# Mutating a minibinder against an L7Ae-like protein

The target is the ribosome-associated L7Ae-like protein from Bacillota. Its site spans a helix, neighbouring strands and loops, including both ends of the chain, and mixes hydrophobic side chains with polar groups.

Target sequence: MKELLLDHGMRVVGRKQVLRALSKDEAAEVFLARDGDPFIAREIREAAGKAGVPVTDAESMAQLGRACGIEVGASVAASLKISN

The starting binder has 71 residues: SLMEGLPPAEQKGIYLLAQKILLVKLRQARAAKKKSSSKARRKELQAQINASMRNYNRAQFMIDEAEDAMQ

Predicted complex (target, then binder):
């Protein structure tokens, strides 16, 4: 599983880290859990829209957390851009 | 293990999400390789593409096993 996930150096997890990545134009895609905090989800969708970054829904915080290689849930995560 | 003890349907969902993530990585790495003029960087990006493809195929194997367990 660990090789299938957003590795630690190529992803960020959490509201603060995702917003920072979006502001720096470092995010390639945002993943939002359907059962996460709706205030966070609205804030993230707005920021992703302004940055032109697609948002993909994850079915749950548990699934998103596990896809990111952590044992806790995650409401939001982002994959980071790969440089030339 | 993060997957141990989870119901097959939940395991399937996690691997499907992992495949979406891997497809994003593949798209980004292929685009970066196409734009790179550095021979060393292109080789590094090709290794990342190959690893992501292997991980995608492994996820597909796990999805198929989860689906079989759900029957």
């Amino acid at each position: 599983m660990k090789e299938l996930l957003l590795d630690h150096g190529m992803r960020v997890v959490g509201r603060k880290q995702v917003l920072r990545a979006l502001s720096k134009d470092e995010a390639a895609e945002v993943f939002l859990a359907r059962d996460g905090d709706p205030f966070i989800a609205r804030e993230i969708r707005e920021a992703a829209g302004k940055a032109g970054v697609p948002v993909t829904d994850a079915e749950s915080m548990a699934q998103l957390g596990r896809a990111c290689g952590i044992e806790v849930g995650a409401s939001v995560a982002a994959s980071l851009k790969i440089s030339n | 293990s993060l997957m141990e003890g989870l119901p097959p349907a939940e395991q399937k969902g996690i691997y499907l999400l992992a495949q979406k993530i891997l497809l994003v990585k593949l798209r980004q790495a292929r685009a970066a390789k196409k734009k790179s003029s550095s021979k060393a960087r292109r080789k590094e990006l090709q290794a990342q593409i190959n690893a992501s493809m292997r991980n995608y195929n492994r996820a597909q194997f796990m999805i198929d096993e989860a689906e079989d367990a759900m029957q």

All structures and binding outcomes here are computed predictions, and none comes from an experiment. Each mutant is made from, and compared with, the best design so far, called the template.

## Q28A and Y56W

Q: The starting binder has no reliable pose, so Gln28 in helix 1 and Tyr56 in helix 2 have no assignable partners. What happens when they become alanine and tryptophan?

A: The mutant underperforms in silico and is dropped. It also lacks a reliable pose, leaving no contacts to explain the result.

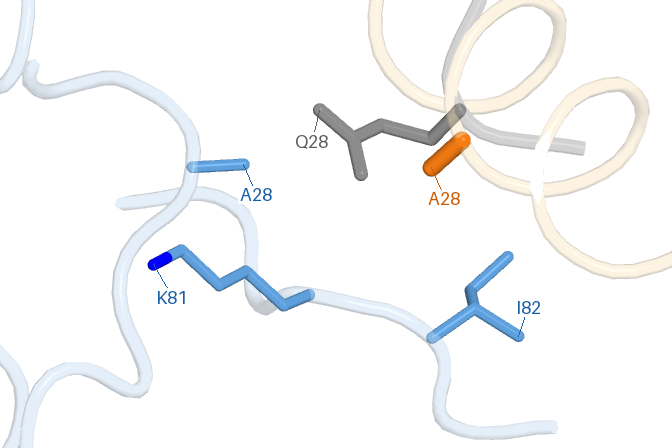
Q28A near target Ala28, Lys81 and Ile82, with the old side chain gray, the new one orange and target residues blue. These views use one predicted model apiece and draw its polar contacts as dashes; the text follows the consensus of the predictions, so the two can differ.

## V24S

Q: Binder Val24, in helix 1, likewise has no defined partner. What does a small polar serine do here?

A: It brings a predicted gain, and this mutant becomes the template. A pose emerges in which Ser24 hydrogen-bonds to target Glu29 and Ser79. The hydroxyl, which valine lacks, probably anchors the helix to these strands.

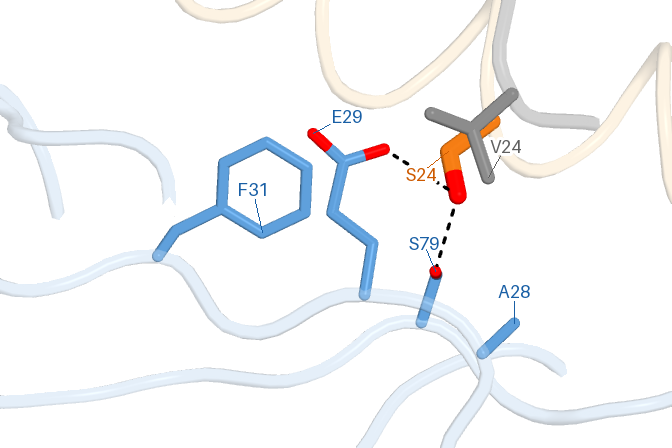
V24S beside target Ala28, Glu29, Phe31 and Ser79.

## E10R

Q: Binder Glu10, in helix 1, only grazes target Gln63. What follows from reversing its charge?

A: The result is a poorer predicted binder, whose placement becomes uncertain. So faint a contact does not explain this, though the altered charge may matter.

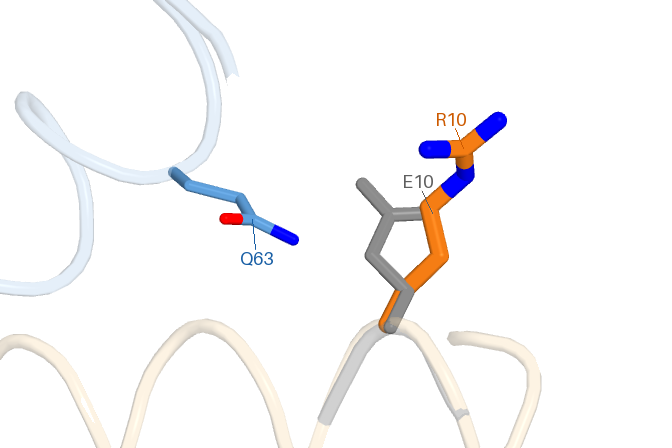
E10R laid onto the template's pose, near target Gln63.

## G13Y

Q: Binder Gly13, in helix 1, also just brushes target Gln63. How does tyrosine compare?

A: Predicted binding is about level, and the template stays. Tyr13 rests against target Glu59 and Gln63 and hydrogen-bonds to the Glu59 backbone. Polar contacts appear elsewhere too, but binder Tyr15 and Leu17 lose packing on target Met1 and Gln63, perhaps cancelling the benefit.

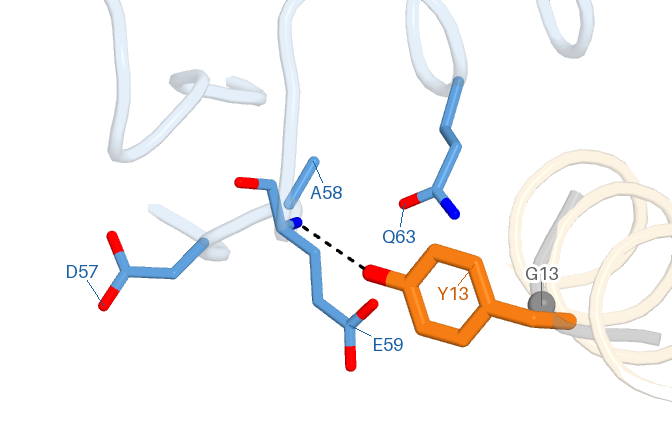
G13Y beside target Asp57, Ala58, Glu59 and Gln63.

## L22M

Q: Binder Leu22, in helix 1, scarcely reaches target Leu4. What comes of the longer, flexible methionine?

A: A predicted loss follows. Met22 settles against Leu4, but binder Ile21 and Ala32 lose contact with target Ala67 and Ile82. The extra reach may unseat the helix.

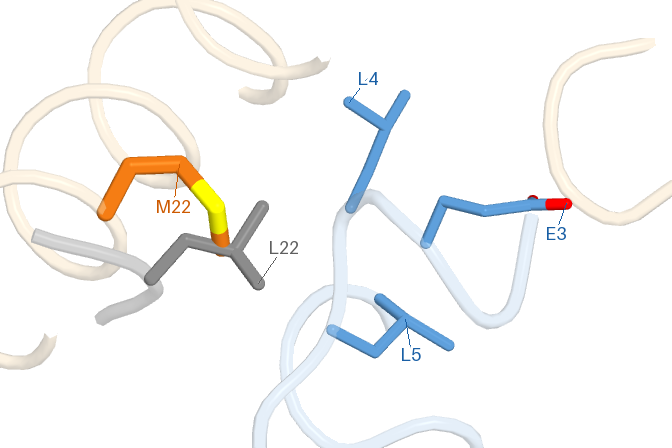
L22M beside target Glu3, Leu4 and Leu5.

## Q28A and R41Q

Q: Binder Gln28 lies against target Ala28, Lys81 and Ile82, while Arg41, in helix 2, hydrogen-bonds to the backbone of target Ser83 and Asn84. What if they become alanine and glutamine?

A: The prediction hardly moves, and neither mutation is kept. Ala28 retains only target Lys81, while Gln41 gives up the hydrogen bonds and skims Ile82. Either those bonds matter little or the mutations offset each other.

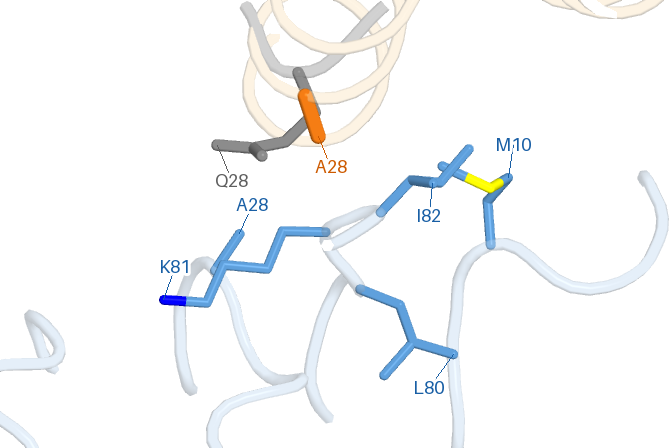
Q28A among target Met10, Ala28, Leu80, Lys81 and Ile82.

## I21K

Q: Binder Ile21, in helix 1, nestles against target Phe31 and Ala67. How does lysine fare there?

A: It roughly ties in silico and is not adopted. The binder takes a different pose, in which Lys21 has no lasting target contact. The tie therefore does not show that this hydrophobic patch accepts a charge.

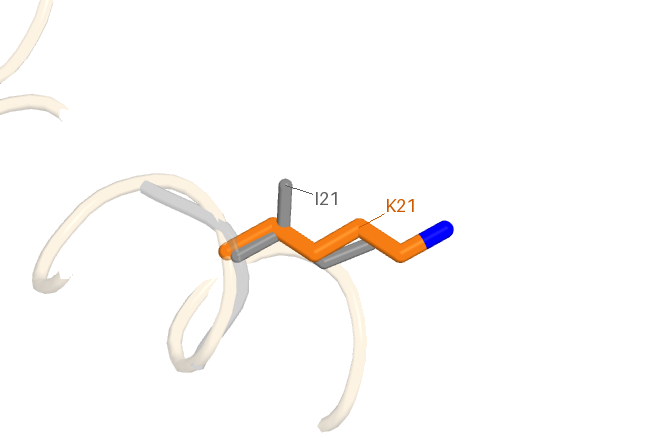
I21K with the template laid onto the mutant's pose and no target residue near enough to draw.

## S24R

Q: Binder Ser24 hydrogen-bonds to target Glu29 and Ser79. What does arginine do beside that glutamate?

A: It causes a large predicted loss, and no dependable pose remains. Although the charges are complementary, arginine is probably too bulky for the space.

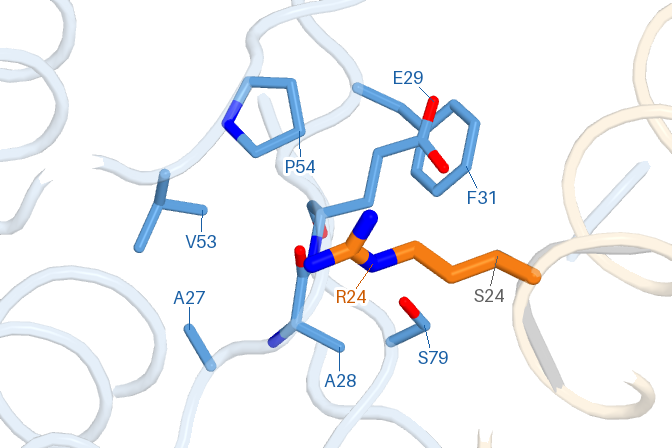
S24R laid onto the template's pose, with target residues including Glu29, Phe31 and Ser79.

## I21N and A59W

Q: Binder Ile21 contacts target Phe31 and Ala67, and Ala59, in helix 2, grazes target Leu4. What happens with asparagine and tryptophan in their places?

A: This is a far poorer predicted binder, with no settled pose. A polar amide on a hydrophobic patch could be responsible, as could crowding by tryptophan.

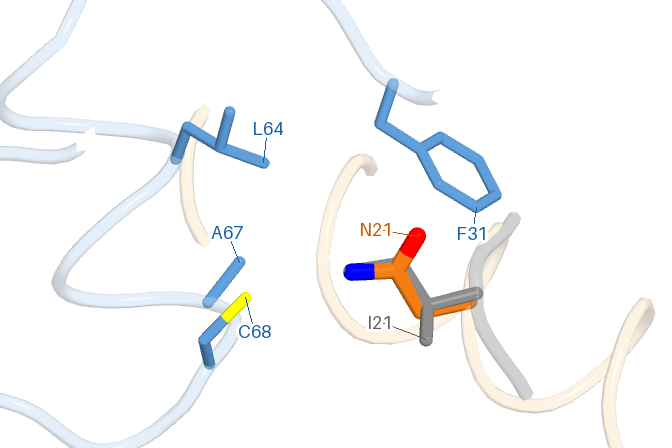
I21N laid onto the template's pose, near target Phe31, Leu64, Ala67 and Cys68.

## L2W

Q: Leu2, in the binder's opening loop, lies against target Gly69 and Glu71, and its backbone hydrogen-bonds to Arg66. What does tryptophan change?

A: The mutant underperforms in silico. Trp2 leans on Arg66 without the hydrogen bond or loop contacts, and binder Ile21 trades target Ala67 for Leu5. The large ring seems to fit this loop less well.

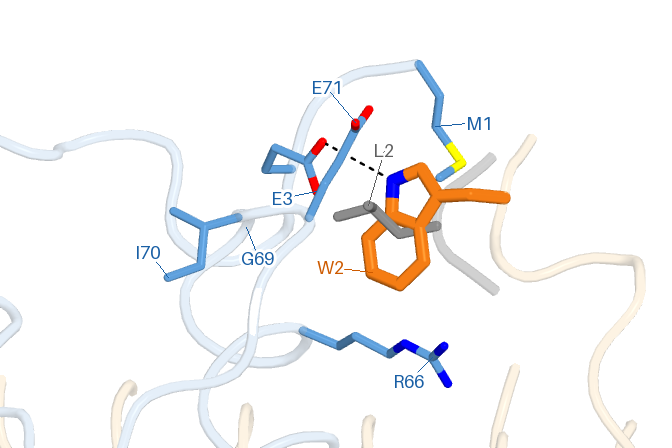
L2W with target residues including Arg66, Gly69, Ile70 and Glu71.

## S1D and Q28A

Q: Ser1, at the binder's tip, has no steady partner, while Gln28 meets target Ala28, Lys81 and Ile82. What do aspartate and alanine do together?

A: They give a large predicted gain, and both enter the template. Asp1 brushes target Met1, and binder Ala28 sits against Ile82. Binder Arg41 adds a hydrogen bond to target Ser83, while Ile21 leaves target Ala67. Alanine may let the target's tail settle closer, but its earlier pairings bring no gain, and neither mutation is tested alone.

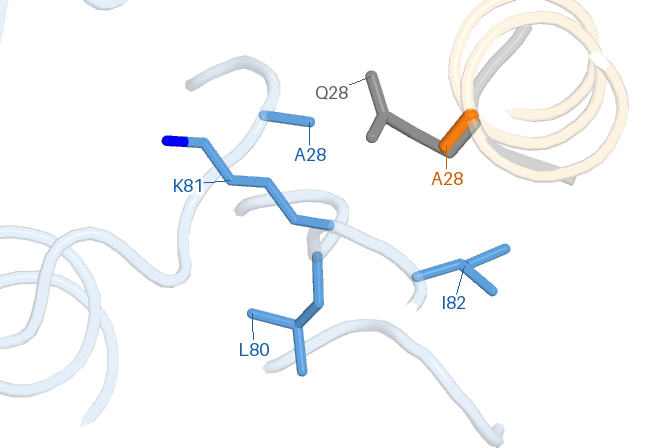
Q28A beside target Ala28, Leu80, Lys81 and Ile82.

## S24T

Q: Binder Ser24 still bonds to target Glu29 and Ser79. What about threonine, which keeps the hydroxyl and adds a methyl?

A: Predicted binding falls sharply, and the pose is no longer well defined. Threonine branches near the backbone like the original valine, so the position appears to require small size as well as a hydroxyl.

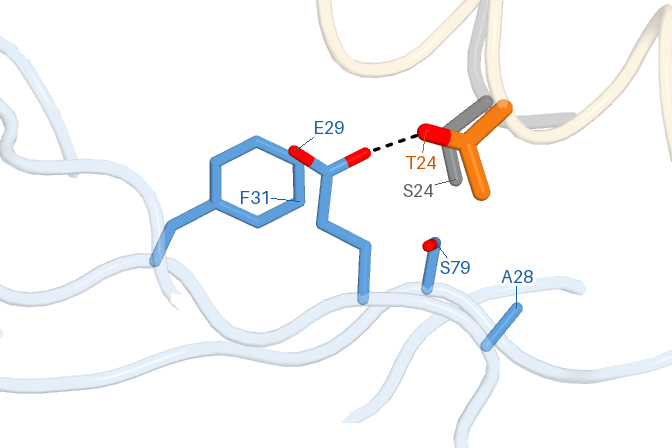
S24T beside target Ala28, Glu29, Phe31 and Ser79.

## A29L

Q: Binder Ala29, in helix 1, lightly touches target Ile82. What is the effect of leucine?

A: Little changes in silico, so alanine stays. Leu29 presses on Ile82 and binder Leu2 reaches target Met1, but binder Lys25 loses target Leu6, possibly an even trade.

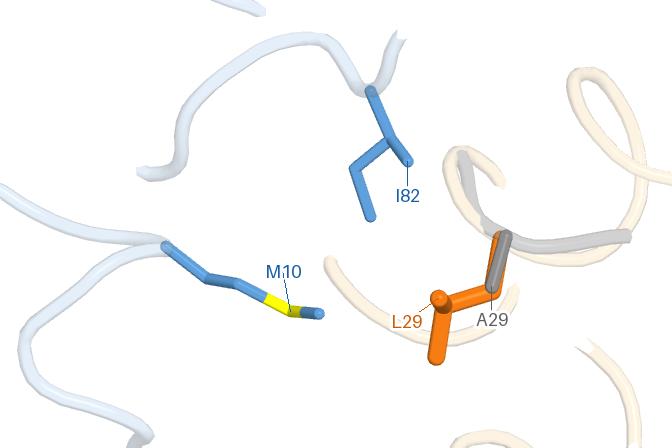
A29L near target Met10 and Ile82.

## R58F

Q: Binder Arg58, in helix 2, rests on target Leu4. How does phenylalanine do against this hydrophobic partner?

A: It makes a poorer predicted binder. Phe58 covers target Met1 and Leu4, yet binder Ile21 and Lys25 both lose target Leu6. Packing at the edge may come at the centre's expense.

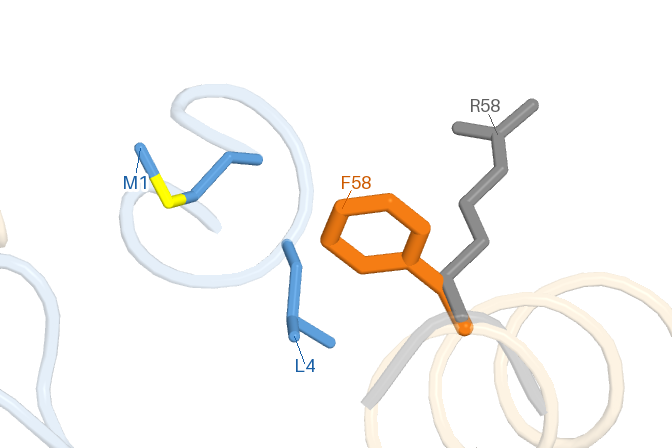
R58F beside target Met1 and Leu4.

## K25Q

Q: Binder Lys25, in helix 1, lies along target Leu6 and Met10. What happens with neutral glutamine?

A: The mutant outperforms the template by a wide margin in silico and replaces it. Gln25 stays against Met10 and hydrogen-bonds to its backbone, while binder Leu22 picks up target Leu6. An amide plausibly suits exposed backbone amid hydrophobic side chains better than a charge does.

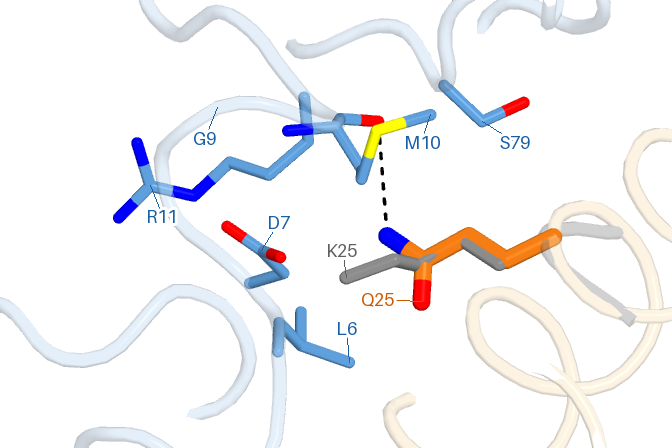
K25Q with target residues including Leu6, Asp7, Gly9 and Met10.

## L2A and A32M

Q: Binder Leu2 now spans target Gly69, Ile70 and Glu71 and bonds to Arg66, while Ala32, in helix 1, meets target Ile82. What if the first shrinks to alanine and the second grows to methionine?

A: The predicted loss is large. Ala2 merely grazes Arg66. Met32 keeps Ile82 and adds target Asn84, but binder Ser36 loses Asn84 and Arg41 loses a hydrogen bond to target Ser83. Lost loop packing, a crowded tail or both could be responsible.

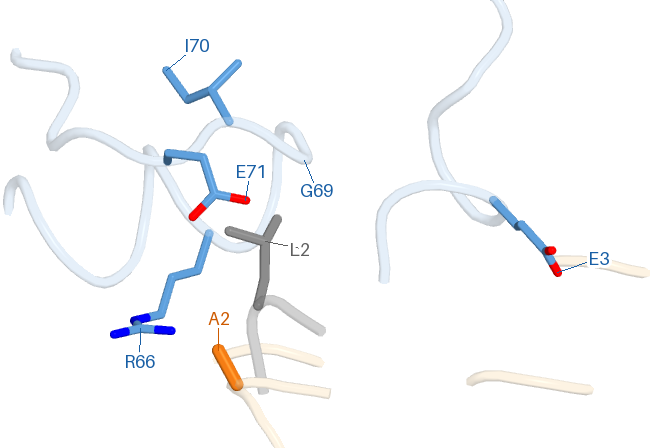
L2A with target residues including Arg66, Gly69, Ile70 and Glu71.

## S1D, V24S, K25Q and Q28A together

The best design carries these four mutations. It is a far better predicted binder than the start, with a confidently modelled interface.

Final sequence: DLMEGLPPAEQKGIYLLAQKILLSQLRAARAAKKKSSSKARRKELQAQINASMRNYNRAQFMIDEAEDAMQ

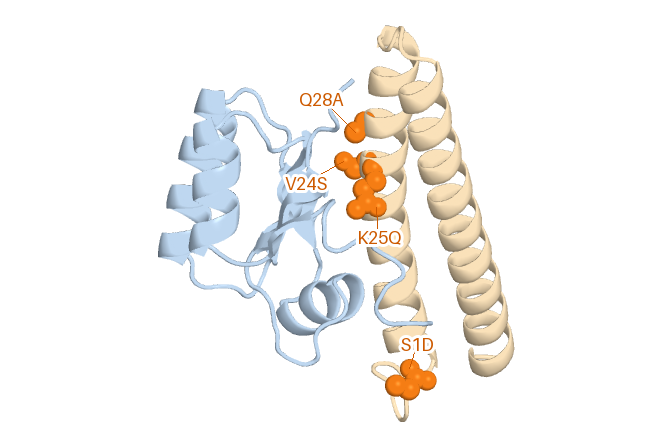
The final complex, with the target pale blue, the binder pale orange and side chains that differ from the start as orange spheres.

The predictions favor a binder whose first helix combines hydrophobic packing with compact hydrogen bonding. The clearest preferences are serine at 24, facing target Glu29 and Ser79, and glutamine at 25, facing the target's Met10 backbone. Nearby, binder Ile21 and Leu22 cover target Leu6, with Ile21 also on Phe31. Binder Ile14 and Leu17, never mutated, line the target helix.

At the ends of the site, the predictions favor leucine at binder position 2, against the target loop around Ile70. Binder Ala28 and Ala32 meet target Ile82, and Arg41 bonds to the tail beyond, though these positions are only varied in pairs, and Ala28 shares its predicted gain with Asp1. The predictions argue against bulk or branching at 24, arginine at 10, and replacements at 2, 22 or 58 that win a local contact while giving up others.